Target, a DUF1508 domain-containing protein from Alphaproteobacteria: MSREAIRPYLISKDDDGNFRLTVRETRYNSQGYPLVTSHMQEETFKSAAAVRTFARDVFKAEPGQYDQTKSRS

Starting design, an 80-residue minibinder: SMSEEELEDYIDEPFEEIEDIIAELRKRDPSKEVEDLWEFFISLEKAFVTGAEPLEEIAGAADDLRNLLAEKLDKYEKNQ

Structure prediction before any mutation:
């Protein structure tokens, strides 16, 4: 059984330079396997700070729950 | 003096650092003081996002908060 620290709030930058939030939920079944679902939000933002503010207000995000990555194709 | 764009780029670095430091601090020091510092950070980040305060003031406060949090975390690491 592997131990993984998947942070639930992924901050990414799209090809247009806008920041996006993807909410990732990790749940463990009775066998201990992680079940991850991902939901990219429709909103776009001008900064990572704006993404974090939105996540705190809407999803009650806590410190250290963010990942940030470069743009992906 | 720094341009607005330079200040915005400058501010994002301490914001990211503060998030990581607060996350670690809460594990080691689950105190009201740490929670109050987190609430202050949230207010500061909101001021940045909404443009409610001059960027120079936000940058100074963010830098000060980052240094304060880093110092508090360092005390726990010195205890080996």
């Amino acid at each position: 059984m592997s131990r993984e620290a998947i942070r639930p709030y992924l901050i990414s930058k799209d090809d247009d330079g806008n920041f996006r939030l993807t909410v990732r939920e990790t749940r463990y079944n009775s066998q201990g396997y992680p079940l991850v679902t991902s939901h990219m939000q429709e909103e776009t933002f001008k900064s990572a700070a704006a993404v974090r503010t939105f996540a705190r207000d809407v999803f009650k995000a806590e410190p250290g729950q963010y990942d940030q990555t470069k743009s992906r194709s | 003096s720094m341009s607005e764009e330079e200040l915005e780029d400058y501010i994002d670095e301490p914001f990211e650092e503060i998030e990581d430091i607060i996350a670690e601090l809460r594990k080691r020091d689950p105190s009201k003081e740490v929670e109050d510092l987190w609430e202050f950070f949230i207010s500061l980040e909101k001021a940045f996002v909404t443009g409610a305060e001059p960027l120079e003031e936000i940058a100074g406060a963010a830098d000060d908060l980052r240094n304060l949090l880093a110092e508090k975390l360092d005390k726990y690491e010195k205890n080996q």

The site comprised a helical stretch of the target (A48, A49, A50, R52, T53, R56 and D57), the loop residues S47 and A61 to Q65, and the strand residues F19, Y66 and Q68. The binder faced it with its first two helices. All structures and effects on binding described here were computed, not measured. Replacements always refer to the binder, and the working design is the best design found up to that point.

## Mutant 1: E19A, F41Y and E45Y

In helix 1, E19 lay against target R52 and Y66 and formed a salt bridge with R56. In helix 2, F41 grazed target R56, while E45 touched A49 and R52 and paired with both arginines. The three replacements seemed to diminish predicted affinity greatly. No reliable binding pose emerged, plausibly because the target's arginines had lost the glutamates that balanced their charge.

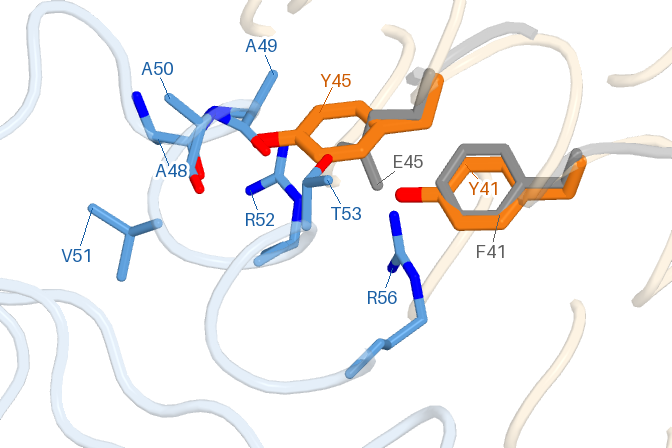
E45Y and F41Y laid onto the earlier design's pose near target A49, R52, T53 and R56, with old side chains in gray, new ones in orange and target residues in blue. The close-ups each come from a single predicted structure, whose polar contacts are dashed; the discussion ignores those that don't recur across predictions.

## Mutant 2: E5K and K46S

E5, in helix 1, had no lasting contact with the target, whereas K46, in helix 2, rested on target T53 and paired with D57. The computed verdict was that affinity probably did not really change. S46 lost those contacts, and K5 sat near the like charge of target K13. The lysine's salt bridge therefore appeared dispensable, but the starting design was retained.

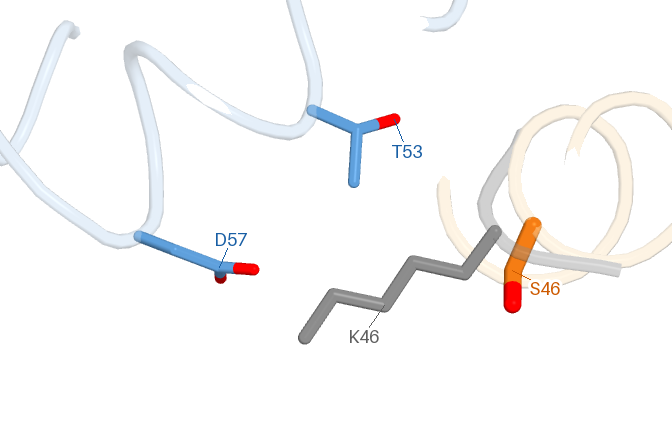
K46S beside target T53 and D57.

## Mutant 3: F15D and I22D

These helix 1 positions made nonpolar contacts, F15 with target A49 and I22 with target P63. With both aspartates in place, the binder was predicted to fall far short of the working design. It could not be placed with confidence. Charged groups are costly to bury against alanine or proline, which may explain the loss.

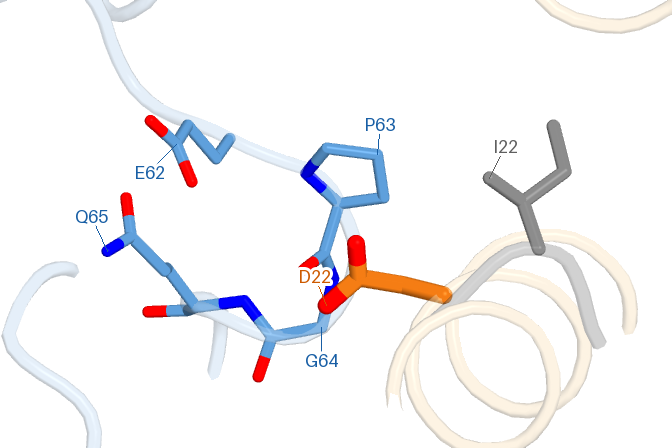
I22D laid onto the earlier design's pose, near target E62, P63, G64 and Q65.

## Mutant 4: R26K and F48M

R26, in helix 1, paired with target E62 and leaned on P63, and F48, in helix 2, covered target S47 and A49. Modelled binding went down. K26 kept the P63 contact without the salt bridge, M48 retained only target A49, and binder A23 came away from P63. The shorter lysine and narrower methionine may both have loosened the fit.

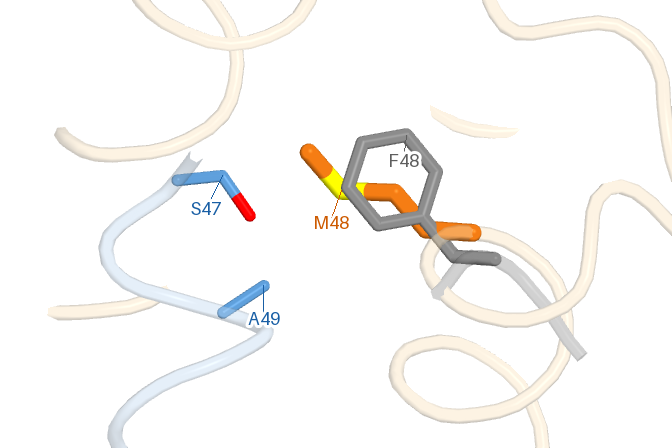
F48M beside target S47 and A49.

## Mutant 5: W38Y and I42V

In helix 2, W38 rested on target P63 and I42 on target R56. The pair seemed to enhance predicted affinity, and this mutant became the working design. Y38 and V42 kept the same partners, so the contacts did not explain the gain. Aromatic rings stack well on proline, and somewhat smaller side chains may have let the helix settle more comfortably.

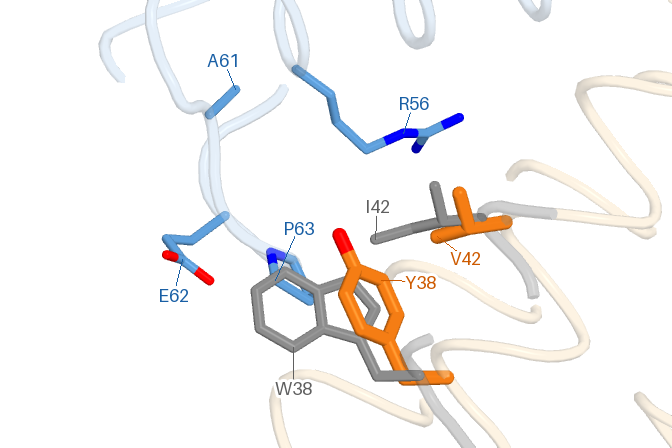
W38Y and I42V with target R56, A61, E62 and P63.

## Mutant 6: P14I, E16T and A23G

All three positions lay in helix 1. P14 made no steady target contact, E16 paired with target K70 in the current model, and A23 touched target P63. The prediction pointed to a probable gain in affinity, and all three replacements were carried forward.

I14 remained clear of the target, T16 hydrogen-bonded to target Q68, and G23 only brushed P63 and G64. Binder D12 now lay against target S47 and A48 and hydrogen-bonded to the A48 backbone, while E19 lost its salt bridge with target R56 and E45 its packing on R52. Removing a proline may have regularized the helix and reseated it, although no replacement was tested alone.

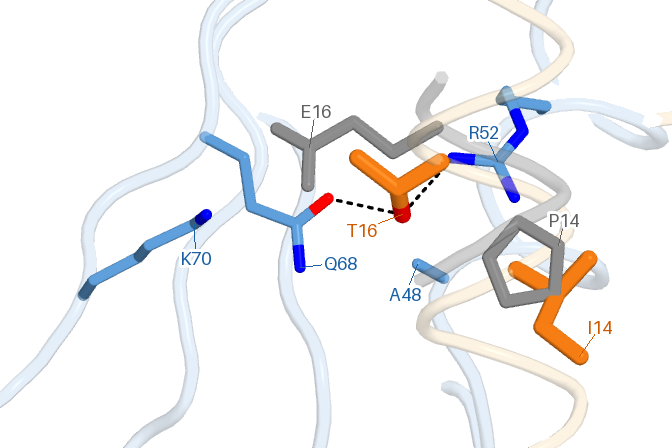
E16T and P14I with target A48, R52, Q68 and K70.

## Mutant 7: D20Y, K46R and I58L

D20, in helix 1, formed a salt bridge with target R7. K46 by now only skimmed target T53, and I58, in helix 3, lay away from the interface. With these replacements in place, the binder was predicted to outbind the working design, which it succeeded.

R46 lay along target T53 and restored the salt bridge with D57. Neither Y20 nor L58 held a target contact, and binder F15 eased off target A49. Arginine's longer reach offered the most visible explanation, though the other replacements may have contributed.

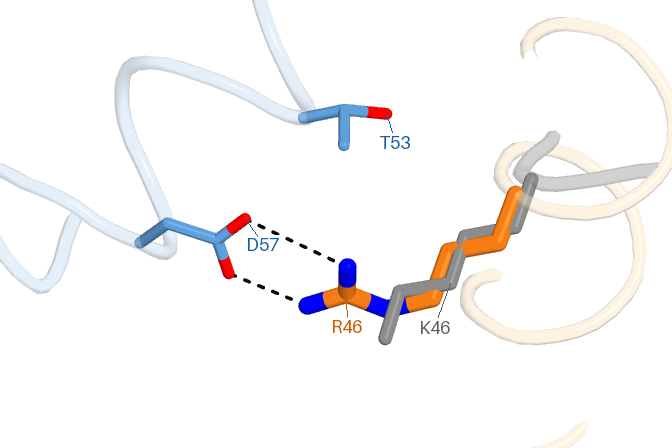
K46R beside target T53 and D57.

## Mutant 8: D12N, E19Y and R46F

D12, in helix 1, touched target S47 and A48 and hydrogen-bonded to the backbone of A48 and A49. E19 lay on target R52 and Y66 and bonded to the G64 backbone, while R46 engaged target T53 and D57. Predicted binding fell sharply, and no dependable pose remained. Three charged contact residues had been neutralized at once. Asparagine, in particular, would be expected to suit the backbone amides at the start of a helix less well than aspartate.

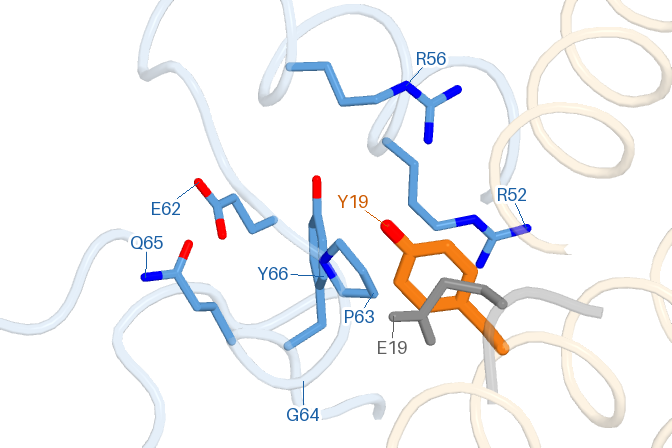
E19Y with target R52, R56, P63, G64 and Y66.

## Mutant 9: Y38W, V42Q and R46K

Along helix 2, Y38 touched target P63, V42 touched target R56, and R46 engaged target T53 and D57. These replacements, two of them reversions, seemed to diminish computed affinity. W38 contacted target E62 as well as P63, and Q42 stayed on R56, but K46 held no steady contact. This agreed with a modest preference for arginine at 46, although the larger residues at 38 and 42 could equally have been responsible.

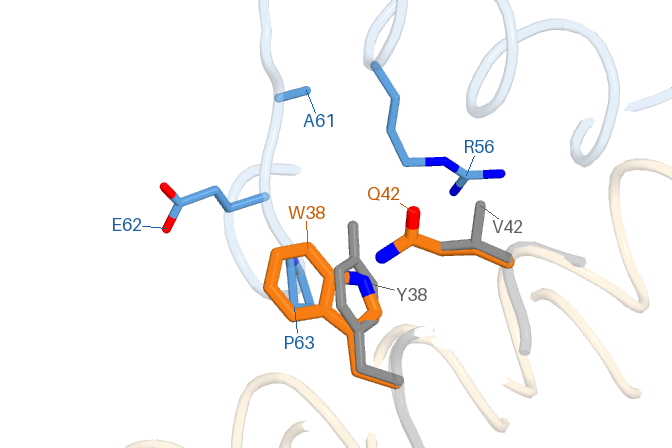
Y38W and V42Q with target R56, A61, E62 and P63.

## Mutant 10: F15L, E19Y and R46Y

F15 made only glancing contact with target A49 and R52. E19 engaged target R52, G64 and Y66, and R46 target T53 and D57. The likely result, as modelled, was a large loss of affinity.

L15 remained marginal, and Y46 merely grazed target T53. Y19 lay against target R52, P63 and Y66 and bonded to the backbone of E62 instead of G64, while binder E45 regained its packing on R52. The added packing apparently could not make up for removing charges that complemented target R52 and D57.

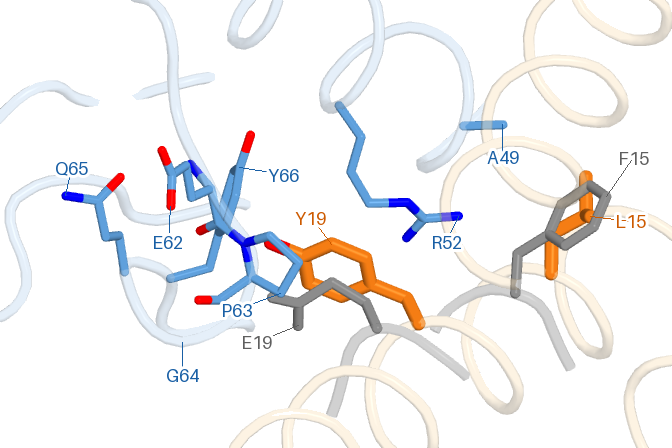
E19Y and F15L with target A49, R52, E62, P63 and Y66.

## Mutant 11: F15W, Y38D and E45I

F15 brushed target A49 and R52, Y38 rested on target P63, and E45 touched target A49 and paired with R52 and R56. With these replacements in place, the binder appeared in prediction to underperform the working design by a wide margin. Its pose was too uncertain to interpret. Losing the acid between the arginines, or exchanging the ring on the proline for a charge, could each have been enough.

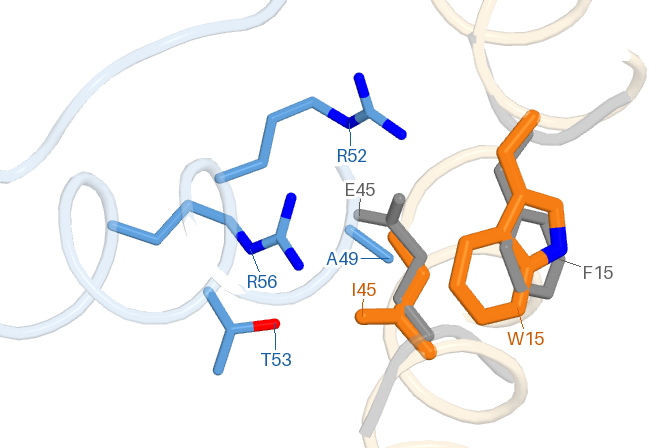
E45I and F15W laid onto the earlier design's pose, near target A49, R52, T53 and R56.

## Mutant 12: D12F and R26K

D12 was hydrogen-bonded to the backbone of target A48 and A49, and R26 engaged target E62 and P63. Computed binding dropped steeply. F12 settled against target F19 and A48 but could not make the backbone bonds, K26 again lacked the salt bridge, and binder T16 lost a hydrogen bond that it had been making to target R52. Nonpolar contact seemed a poor substitute for these polar interactions.

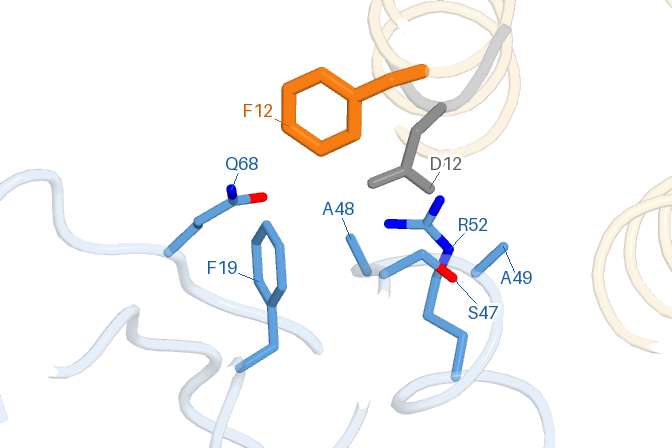
D12F with target F19, S47, A48, A49 and R52.

## Mutant 13: P30T and E56K

Neither P30, in a binder loop, nor E56, in helix 3, was in steady contact with the target. The replacements seemed to leave predicted affinity intact and were not adopted. The new side chains also stayed clear, which probably explained why even a charge reversal was tolerated.

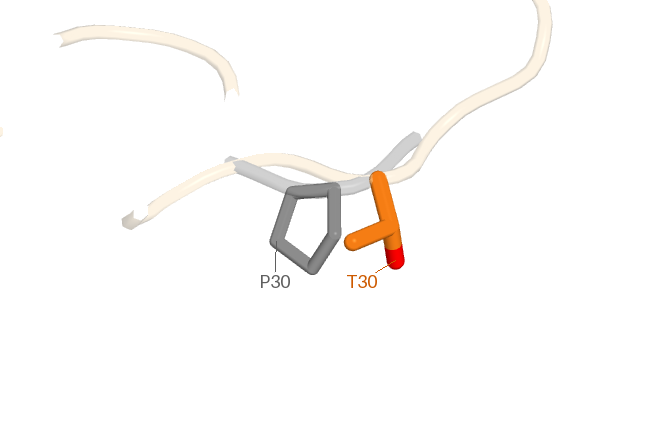
P30T, with no target residue close enough to be drawn.

## Mutant 14: Y38F, E45M and R46L

Y38 lay on target P63, while E45 and R46 supplied salt bridges from helix 2 to target R52, R56 and D57. The calculation indicated a probable large loss of affinity. No trustworthy pose was obtained. Y38F removed only a hydroxyl, so placing nonpolar side chains opposite the charged target helix was the likelier cause.

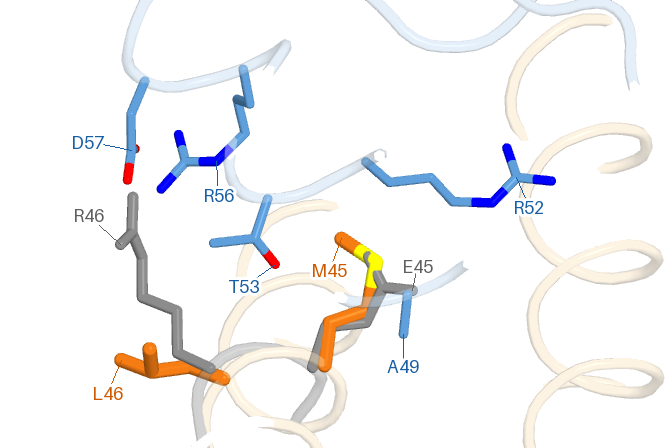
E45M and R46L with target A49, R52, T53, R56 and D57.

## Mutant 15: E35K and E56K

E35, in helix 2, and E56, in helix 3, both lacked stable target contacts. With the lysines in place, the binder was predicted to match the working design, which was retained. Neither lysine engaged the target, suggesting that charge mattered little away from the interface.

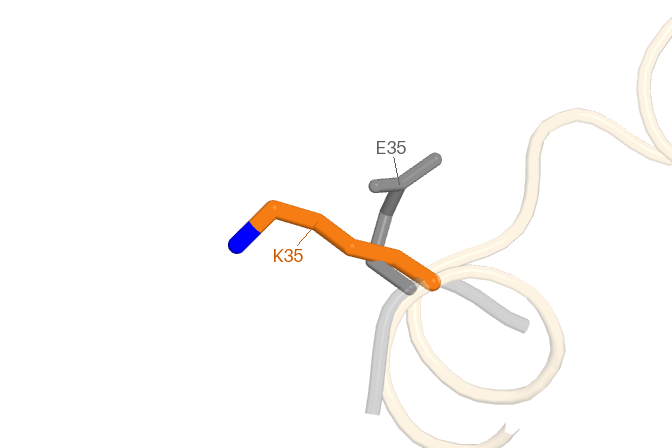
E35K, with no target residue near enough to be shown.

## Mutant 16: F15A and F40Y

F15 lightly touched target A49 and R52, and F40, in helix 2, had no persistent target contact. Predicted binding stayed about the same, and neither replacement was kept. A15 still grazed target R52, and Y40 stayed out of the interface. The ring at 15 thus appeared unnecessary, so the losses in mutants 10 and 11 more probably arose from the accompanying replacements.

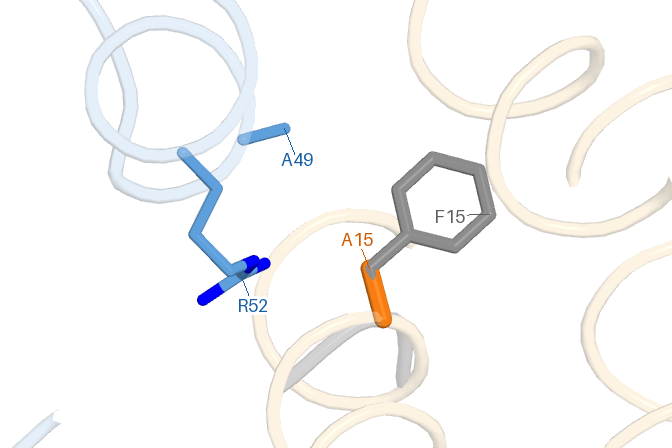
F15A beside target A49 and R52.

## The final design and the preferences of the site

The best design overall was mutant 7, which carried P14I, E16T, D20Y, A23G, W38Y, I42V, K46R and I58L. It was predicted to bind far better than the starting design, with a confidently modelled interface.

Final sequence: SMSEEELEDYIDEIFTEIEYIIGELRKRDPSKEVEDLYEFFVSLERAFVTGAEPLEELAGAADDLRNLLAEKLDKYEKNQ

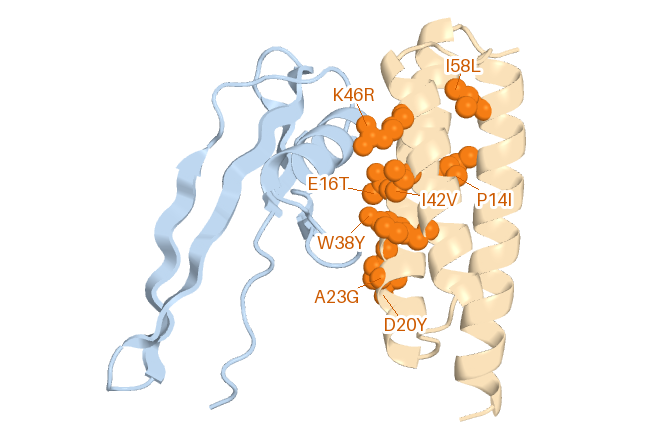
The whole final complex, with the target in pale blue, the binder in pale orange and side chains that differ from the start as orange spheres.

Because replacements were made in groups, preferences at single positions remained inferences. The predictions favored acids at binder positions 19 and 45, facing the target's arginines, and aspartate at 12 to bond with the backbone of target A48 and A49. Every mutant that replaced one of these did far worse. They also favored arginine at 26, opposite target E62, and less firmly at 46, opposite target D57, where serine had been tolerated in place of lysine. Threonine at 16 supplied a hydrogen bond to target R52.

The favored nonpolar contacts were I22 and Y38 around target P63, the compact V42 against target R56, and binder F48 and V49 over the alanines of the target helix. Binder position 15 accepted alanine, and positions 30, 35, 40 and 56 tolerated the changes tried. The predictions argued against placing acids next to target P63, shortening binder R26 to lysine, and trading the charged contacts for aromatic or aliphatic ones, even where these added packing.